Student: Which surface of the target does this binder cover?

Tutor: The target is a DUF1330 domain-containing protein from Pseudomonas. The 86-residue minibinder lays two helices over one of its helices and the neighbouring strands and loops. All structures and outcomes here are computed, not measured, so they may be mistaken.

Student: The target sequence is: MKKWVTGSVAAITFTFAGLCLAQGPTPHGYMIANYQINDQATFQRYMEAAGPLAPKYGGKVIVFNLNATAVEGKPKSVMAIAEFPSLADAQRFYNSPEYTAAKKLRMAATEGSVVITEGYVPAAQ

The starting binder is: NEEEILEEFIKQVIKIVKQFPKNLKRITKEFIEKVKEAGGSPESVKEAIDHFLYSYNLALLLFQSQMRQELEKYEEELEEEEEEQQ

Modelled complex:
């Protein structure tokens, strides 16, 4: 008398297989900046140093507007967004020795905020 | 009070216009130094030219942005002055 519960094992197997197959695409990483420039000469030196670095980490600037239109609230005049292949790539760029040096110029020249965040990948495709 | 608003605008424009050639002079000096350090390597000279053109375009973009910001401030201050007279 050797009856085994085939249904219970199959259900567990499908559950694990389904979980493994549920992984979606890797979201992009974003560096999002909104600030005002208080020292134009120093800010230019920042861009001269930082601009060539982003492509080395797969980054590309998709928004760069020095006179962004405020439609609500009191945002600063500069809006800049760099897109990276992943959050990890954006973090590697930001923490790189070369950007760490360049960042000092930006922080001295500007007032505002810089955020690194993961992009949104909707579940429904 | 419109005269004072105009005088402040002119003062800021003069400051911006005087700063722009100083920025270009620095960029040009750094470019020449980079070319001299390259020792004639065509790849290093091309890299220096590309960086110079990038820096020059940045200088122009920032100059245009500063001028737009001053014009917007001037227009806003005039509008506020007109509203106060009503």

With proline in place of the binder's Arg26, should we expect an improvement?

Tutor: No, expect a decline. Arg26, on the first helix, forms a salt bridge with target Glu48 and rests against target Arg45 despite their like charges. Proline makes no lasting contact, and binder Asn23 and Glu30 lose polar interactions too. Proline may also disturb the helix, since it lacks a backbone amide hydrogen.

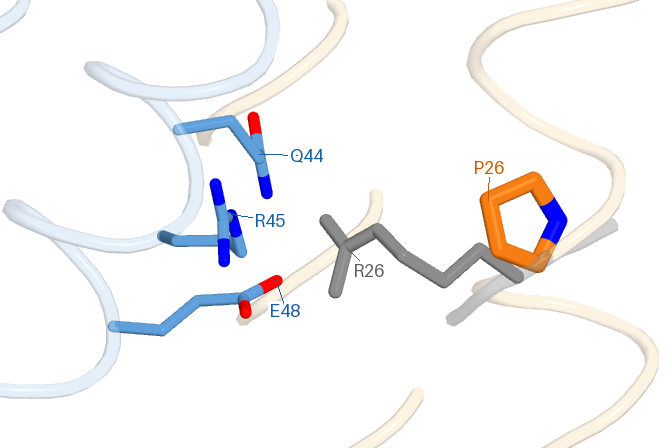
Proline (orange) in place of binder Arg26 (gray), with target Gln44, Arg45 and Glu48 (blue). Each close-up shows one of several predicted models, with close polar atoms joined by dashes; the description keeps to bonds found in a majority of the models.

Student: How does valine in place of Tyr54 affect recognition of the target?

Tutor: Predicted recognition suffers. From the second helix, Tyr54 lies against target Met47 and hydrogen-bonds to its backbone. Valine does neither, presumably because it is short and has no hydroxyl.

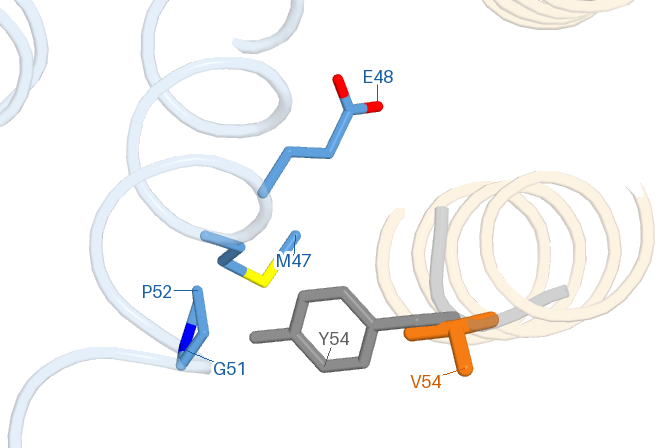
Valine in place of binder Tyr54, with target Met47, Glu48, Gly51 and Pro52.

Student: Suppose I claim that glutamate in place of Arg26 beats the running best. Do you agree?

Tutor: I disagree; it is predicted to bind far worse. No reliable bound arrangement emerges, so there are no new contacts to inspect. A likely cause is that the attraction to target Glu48 becomes a repulsion.

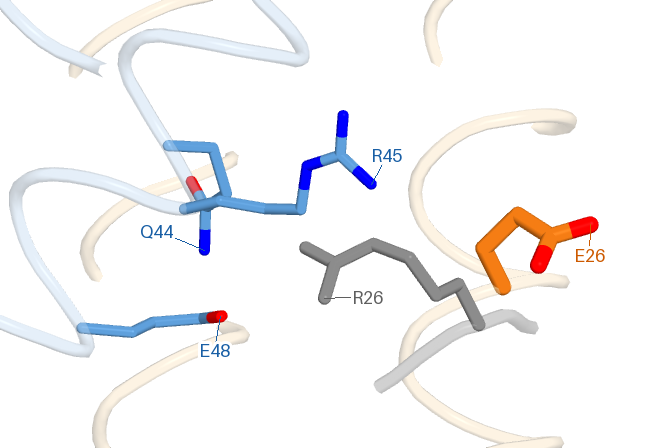
Glutamate in place of binder Arg26, with target Gln44, Arg45 and Glu48.

Student: What happens to predicted affinity with isoleucine in place of Asn23?

Tutor: It rises, and this candidate becomes the running best. Asn23, on the first helix, hydrogen-bonds to target Gln44, whereas isoleucine nestles against target Gln40, Ala41 and Gln44. The carbon portions of these residues seem to suit a branched partner, even though glutamine has a polar tip.

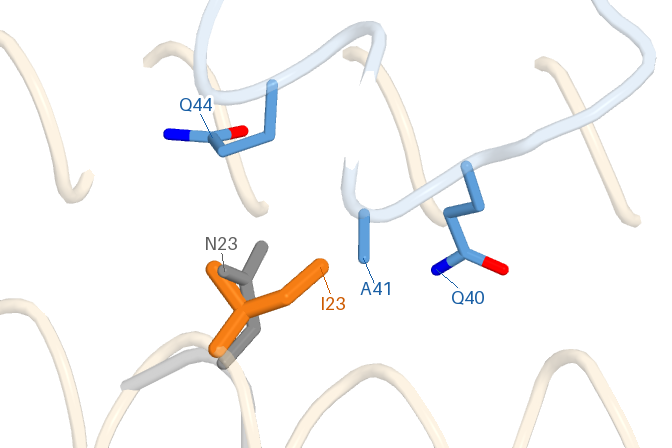
Isoleucine in place of binder Asn23, with target Gln40, Ala41 and Gln44.

Student: Keeping Ile23, should we expect a gain from alanine in place of Leu62 plus phenylalanine in place of Gln69?

Tutor: No, expect a steep decline, with no dependable model of the complex. On the second helix, Leu62 touches target Gln40, Phe43, Gln44 and Met47, while Gln69 hydrogen-bonds to target Ser77. Alanine probably leaves a gap, and a phenylalanine side chain cannot make that bond, but either replacement could be responsible.

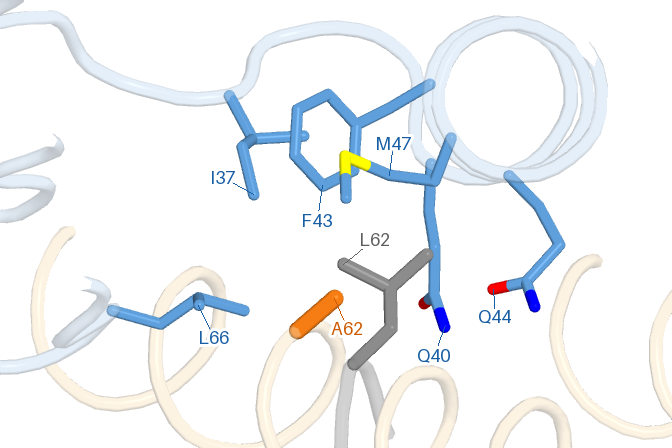
Alanine in place of binder Leu62, with target Ile37, Gln40, Phe43, Gln44, Met47 and Leu66.

Student: Help me understand what serine in place of the binder's Gln66 does to recognition.

Tutor: Predicted recognition is essentially the same, so glutamine stays. Gln66, on the second helix, leans on target Ile37 and Gln40. Serine trades that packing for a hydrogen bond to Gln40, and the two may be worth about as much.

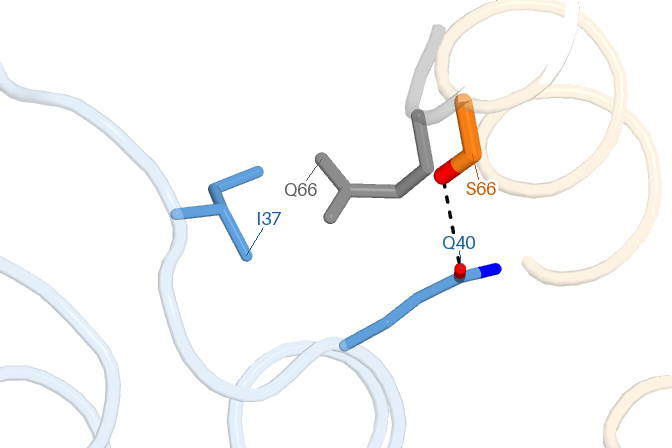
Serine in place of binder Gln66, with target Ile37 and Gln40.

Student: Agree or disagree: threonine in place of Ile16 makes a better binder.

Tutor: Disagree; the prediction is about equal, and the replacement is not kept. Ile16, on the first helix, only grazes target Gln40, and threonine has no persistent contact, so little seems to be at stake.

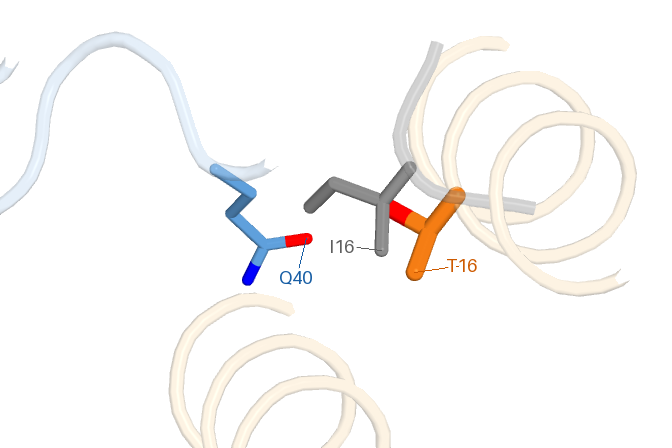
Threonine in place of binder Ile16, with target Gln40.

Student: Describe the change in predicted affinity with phenylalanine in place of Lys15.

Tutor: It holds steady, and the running best stands. Neither side chain engages the target from this first-helix position. Contacts come and go elsewhere without an evident net effect.

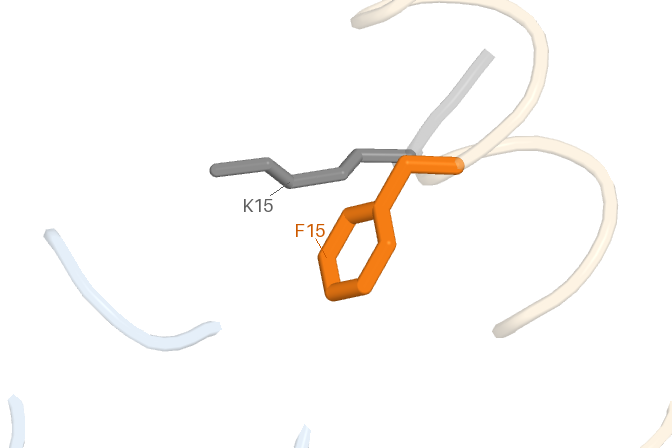
Phenylalanine in place of binder Lys15, with no target residue near enough to draw.

Student: Would tyrosine in place of Leu58, together with valine in place of Arg68, improve the binder?

Tutor: No, a decline is expected. Both sit on the second helix. Tyrosine touches target Met47 and Glu48, as leucine does, while valine stays against target Asn67 but loses arginine's hydrogen bond to it. The missing bond or the bulkier ring could be the cost; this candidate cannot separate them.

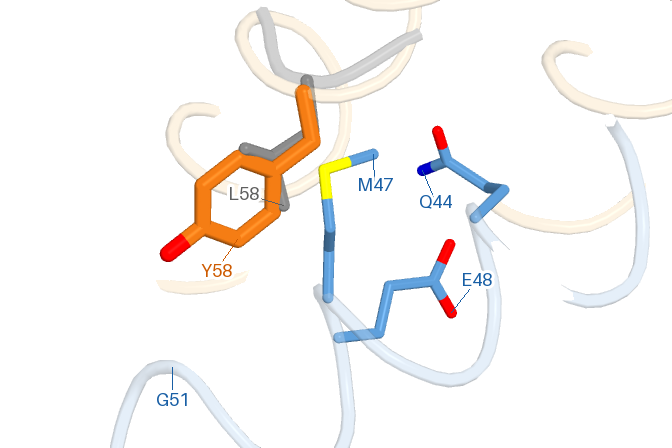
Tyrosine in place of binder Leu58, with target Gln44, Met47, Glu48 and Gly51.

Student: How does recognition respond to lysine in place of Arg26 and asparagine in place of Arg68?

Tutor: It suffers badly in the prediction, which yields no convincing placement of the binder. The arginines provide a salt bridge to target Glu48 and a hydrogen bond to target Asn67, respectively, and shorter side chains may not reach. Keeping the positive charge at 26 is not enough here, though lysine cannot be singled out.

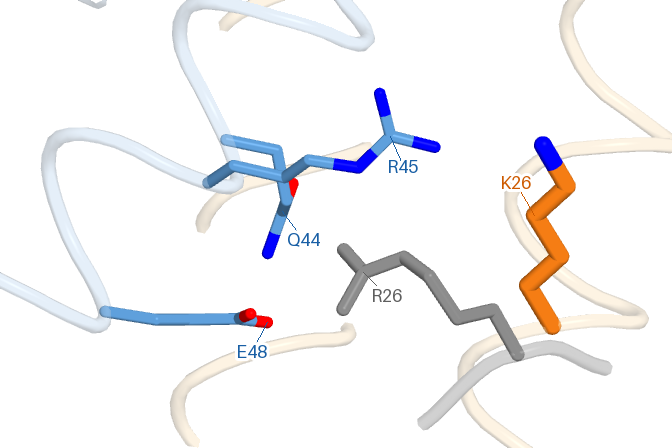
Lysine in place of binder Arg26, with target Gln44, Arg45 and Glu48.

Student: My claim is that arginine in place of Ile27 outdoes the running best. Does it hold?

Tutor: No, modelled binding is far worse. Ile27, on the first helix, just brushes target Glu48. Arginine forms a salt bridge with it and touches target Gln44, but binder Ile23 loses its packing on Gln44, and binder Arg26 its packing on target Arg45. The long side chain may crowd its neighbours, costing more than the salt bridge brings.

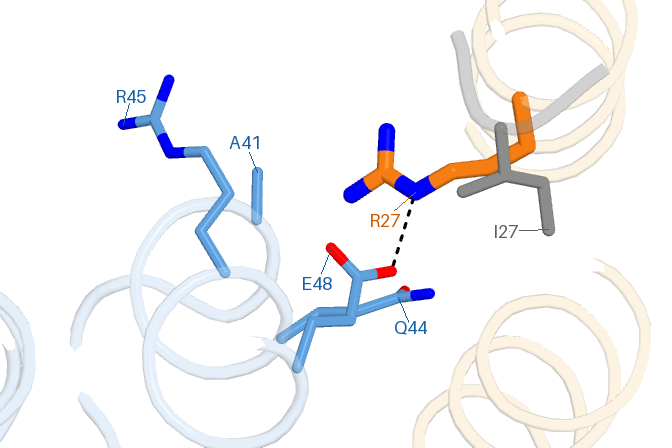
Arginine in place of binder Ile27, with target Ala41, Gln44, Arg45 and Glu48.

Student: Where does predicted affinity go with methionine in place of the binder's Gln66?

Tutor: It goes up, so Met66 joins Ile23 in the running best. Methionine meets the same target residues as glutamine, Ile37 and Gln40, so the contacts alone don't explain the gain. Plausibly, a nonpolar chain suits Ile37 better than an amide does.

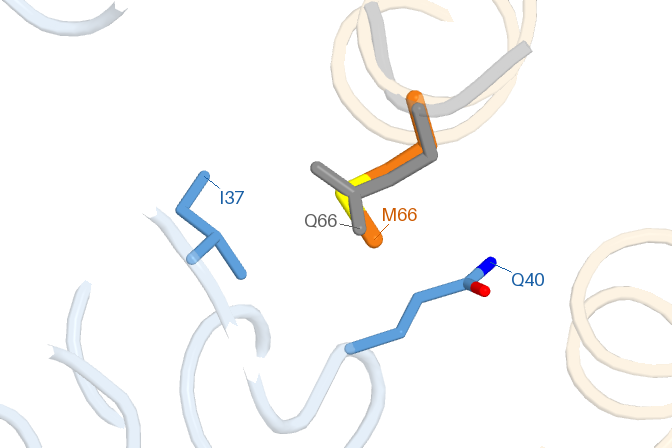
Methionine in place of binder Gln66, with target Ile37 and Gln40.

Student: If we introduce threonine in place of Ile23, should the binder improve?

Tutor: No, expect no meaningful change; isoleucine is retained. Threonine keeps the packing on target Gln44 but lets go of Gln40 and Ala41, while binder Gln19 picks up Ala41. A branched side chain against Gln44 may be most of what this position needs.

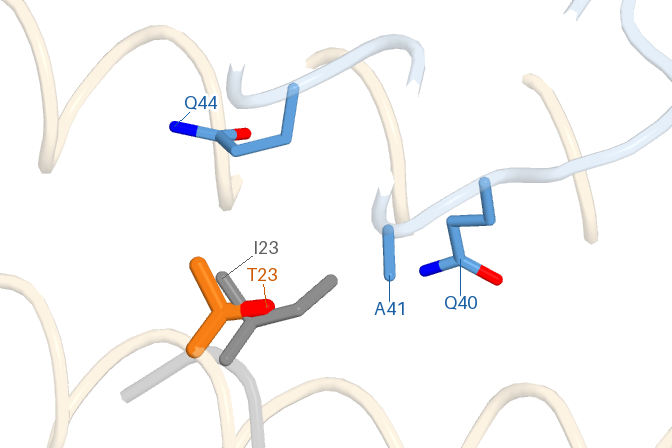
Threonine in place of binder Ile23, with target Gln40, Ala41 and Gln44.

Student: I wonder how glutamate in place of Arg26, with tyrosine in place of Ser65, affects recognition.

Tutor: Recognition is predicted to suffer. Glutamate loses the salt bridge to target Glu48 and only skims target Arg45. On the second helix, tyrosine exchanges serine's hydrogen bonds with target Asn67 for bonds to target Ser77 and the Ile37 backbone, and lies against target Ile37, Leu66 and Val78. The drop is milder than with glutamate alone, so tyrosine may compensate, but Ile23 and Met66 are now present too.

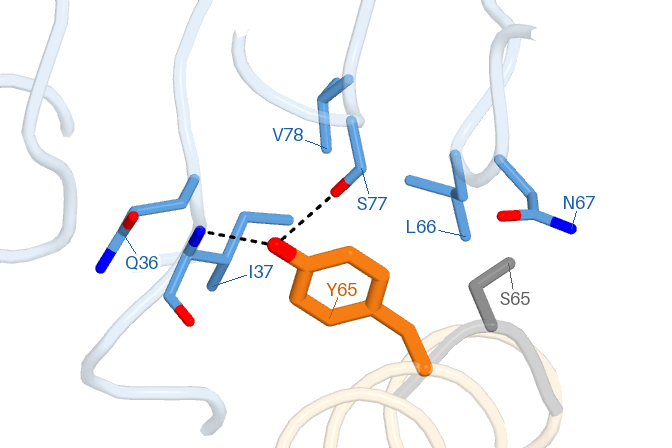
Tyrosine in place of binder Ser65, with target Ile37, Leu66, Asn67, Ser77 and Val78.

Student: Would you agree that tyrosine in place of Leu62 gives a better binder?

Tutor: I would not; its computed binding is much worse. Leucine sits against target Gln40, Phe43, Gln44 and Met47. Tyrosine keeps only Gln40 of these and reaches target Ile37 and Leu66 instead, while binder Met66 loses Ile37. The ring is probably too large for the space leucine fills.

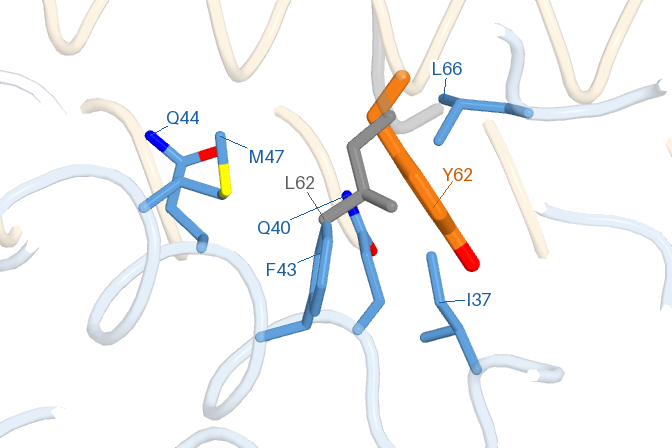
Tyrosine in place of binder Leu62, with target Ile37, Gln40, Phe43, Gln44, Met47 and Leu66.

Student: What do phenylalanine in place of His51 and isoleucine in place of Leu58 do to predicted affinity?

Tutor: It rises, and both second-helix replacements enter the running best. His51 has no stable contact at this stage, whereas phenylalanine rests on target Glu48 and Pro52. Isoleucine keeps target Met47 and swaps Glu48 for Gln44 and Phe64. Binder Tyr54 also regains its hold on Met47. Better nonpolar packing is a reasonable explanation, though neither replacement can take the credit alone.

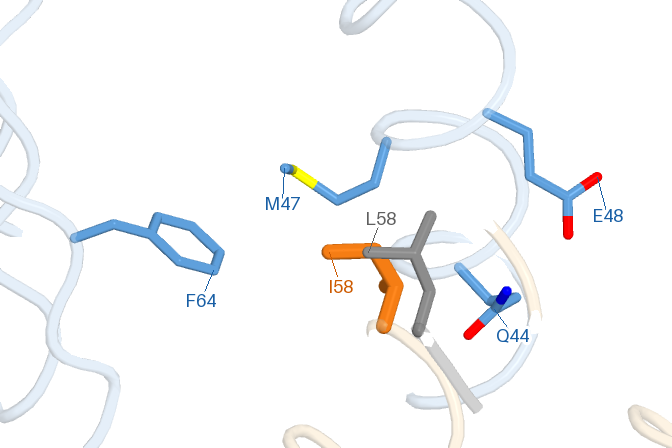
Isoleucine in place of binder Leu58, with target Gln44, Met47, Glu48 and Phe64.

Student: Should we expect an improvement from tryptophan in place of Phe20?

Tutor: No, expect a decline. Phe20, on the first helix, scarcely reaches target Gln40, and tryptophan makes no consistent contact. Binder Gln19 and Gln69 lose their packing on target Ala41 and Ser77, respectively. The larger ring might shift the helices, but the contacts leave the cause unclear.

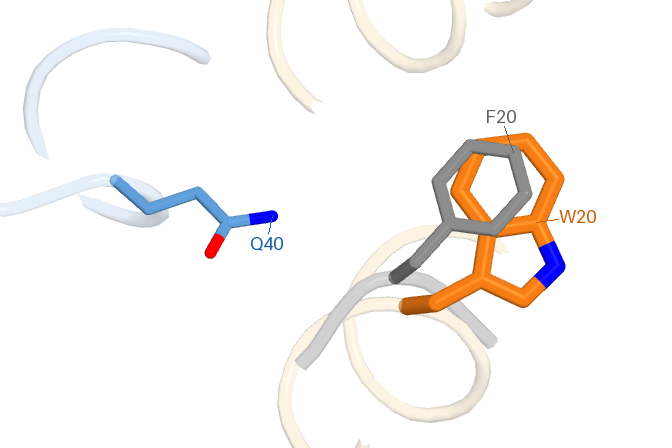
Tryptophan in place of binder Phe20, with target Gln40.

Student: How is recognition affected by isoleucine in place of Phe51 and leucine in place of Ile58?

Tutor: Predicted recognition suffers greatly. Isoleucine at 51 loses the ring's contacts with target Glu48 and Pro52, and leucine at 58 gives up target Gln44 and Phe64 for Glu48. Binder Tyr54 also stops packing against target Met47. This supports the value of Phe51 and Ile58 as a pair, without showing which matters more.

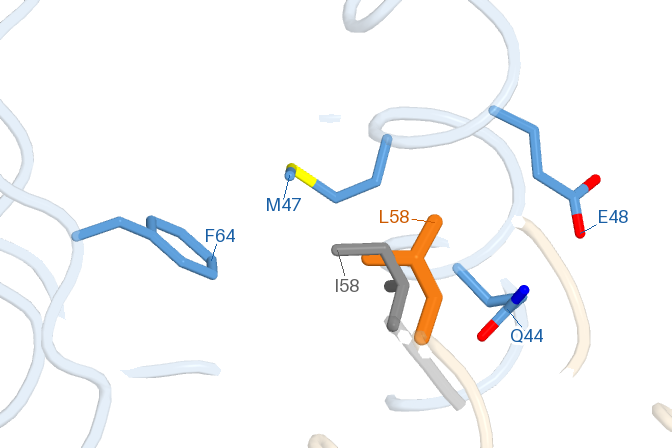
Leucine in place of binder Ile58, with target Gln44, Met47, Glu48 and Phe64.

Student: Which candidate is best overall?

Tutor: The one carrying Ile23, Phe51, Ile58 and Met66. It is predicted to be far better than the starting binder, and its interface is modelled with confidence.

Its sequence is: NEEEILEEFIKQVIKIVKQFPKILKRITKEFIEKVKEAGGSPESVKEAIDFFLYSYNIALLLFQSMMRQELEKYEEELEEEEEEQQ

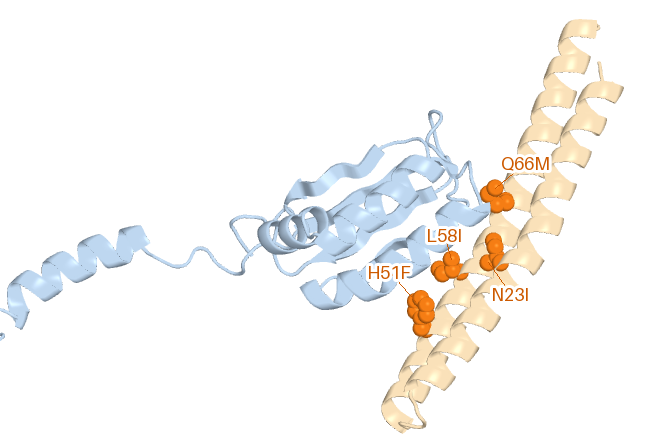
The whole final complex, with the target pale blue, the binder pale orange and the side chains that differ from the start as orange spheres.

Student: So what does this target want from a binder?

Tutor: The predictions favor well-fitted nonpolar side chains along the target's helix. At the centre, binder Leu62 covers target Ile37, Gln40, Phe43 and Gln44. Around it, they favor a branched residue at binder position 23 against target Gln44, methionine at 66 against target Ile37, and the pairing of Phe51 with Ile58, which reach target Pro52 and Phe64.

They also favor keeping particular polar links: binder Arg26 to target Glu48, and binder Tyr54 to the backbone of target Met47. Binder Ser65, Arg68 and Gln69 meet the target's loops at Leu66, Asn67 and Ser77, although their individual worth is unresolved.

They disfavor proline or glutamate at binder position 26, valine at 54, tyrosine at 62, and bulkier residues at the margin, namely tryptophan at 20 and arginine at 27. A new contact appears to be of little use if it displaces the packing around it.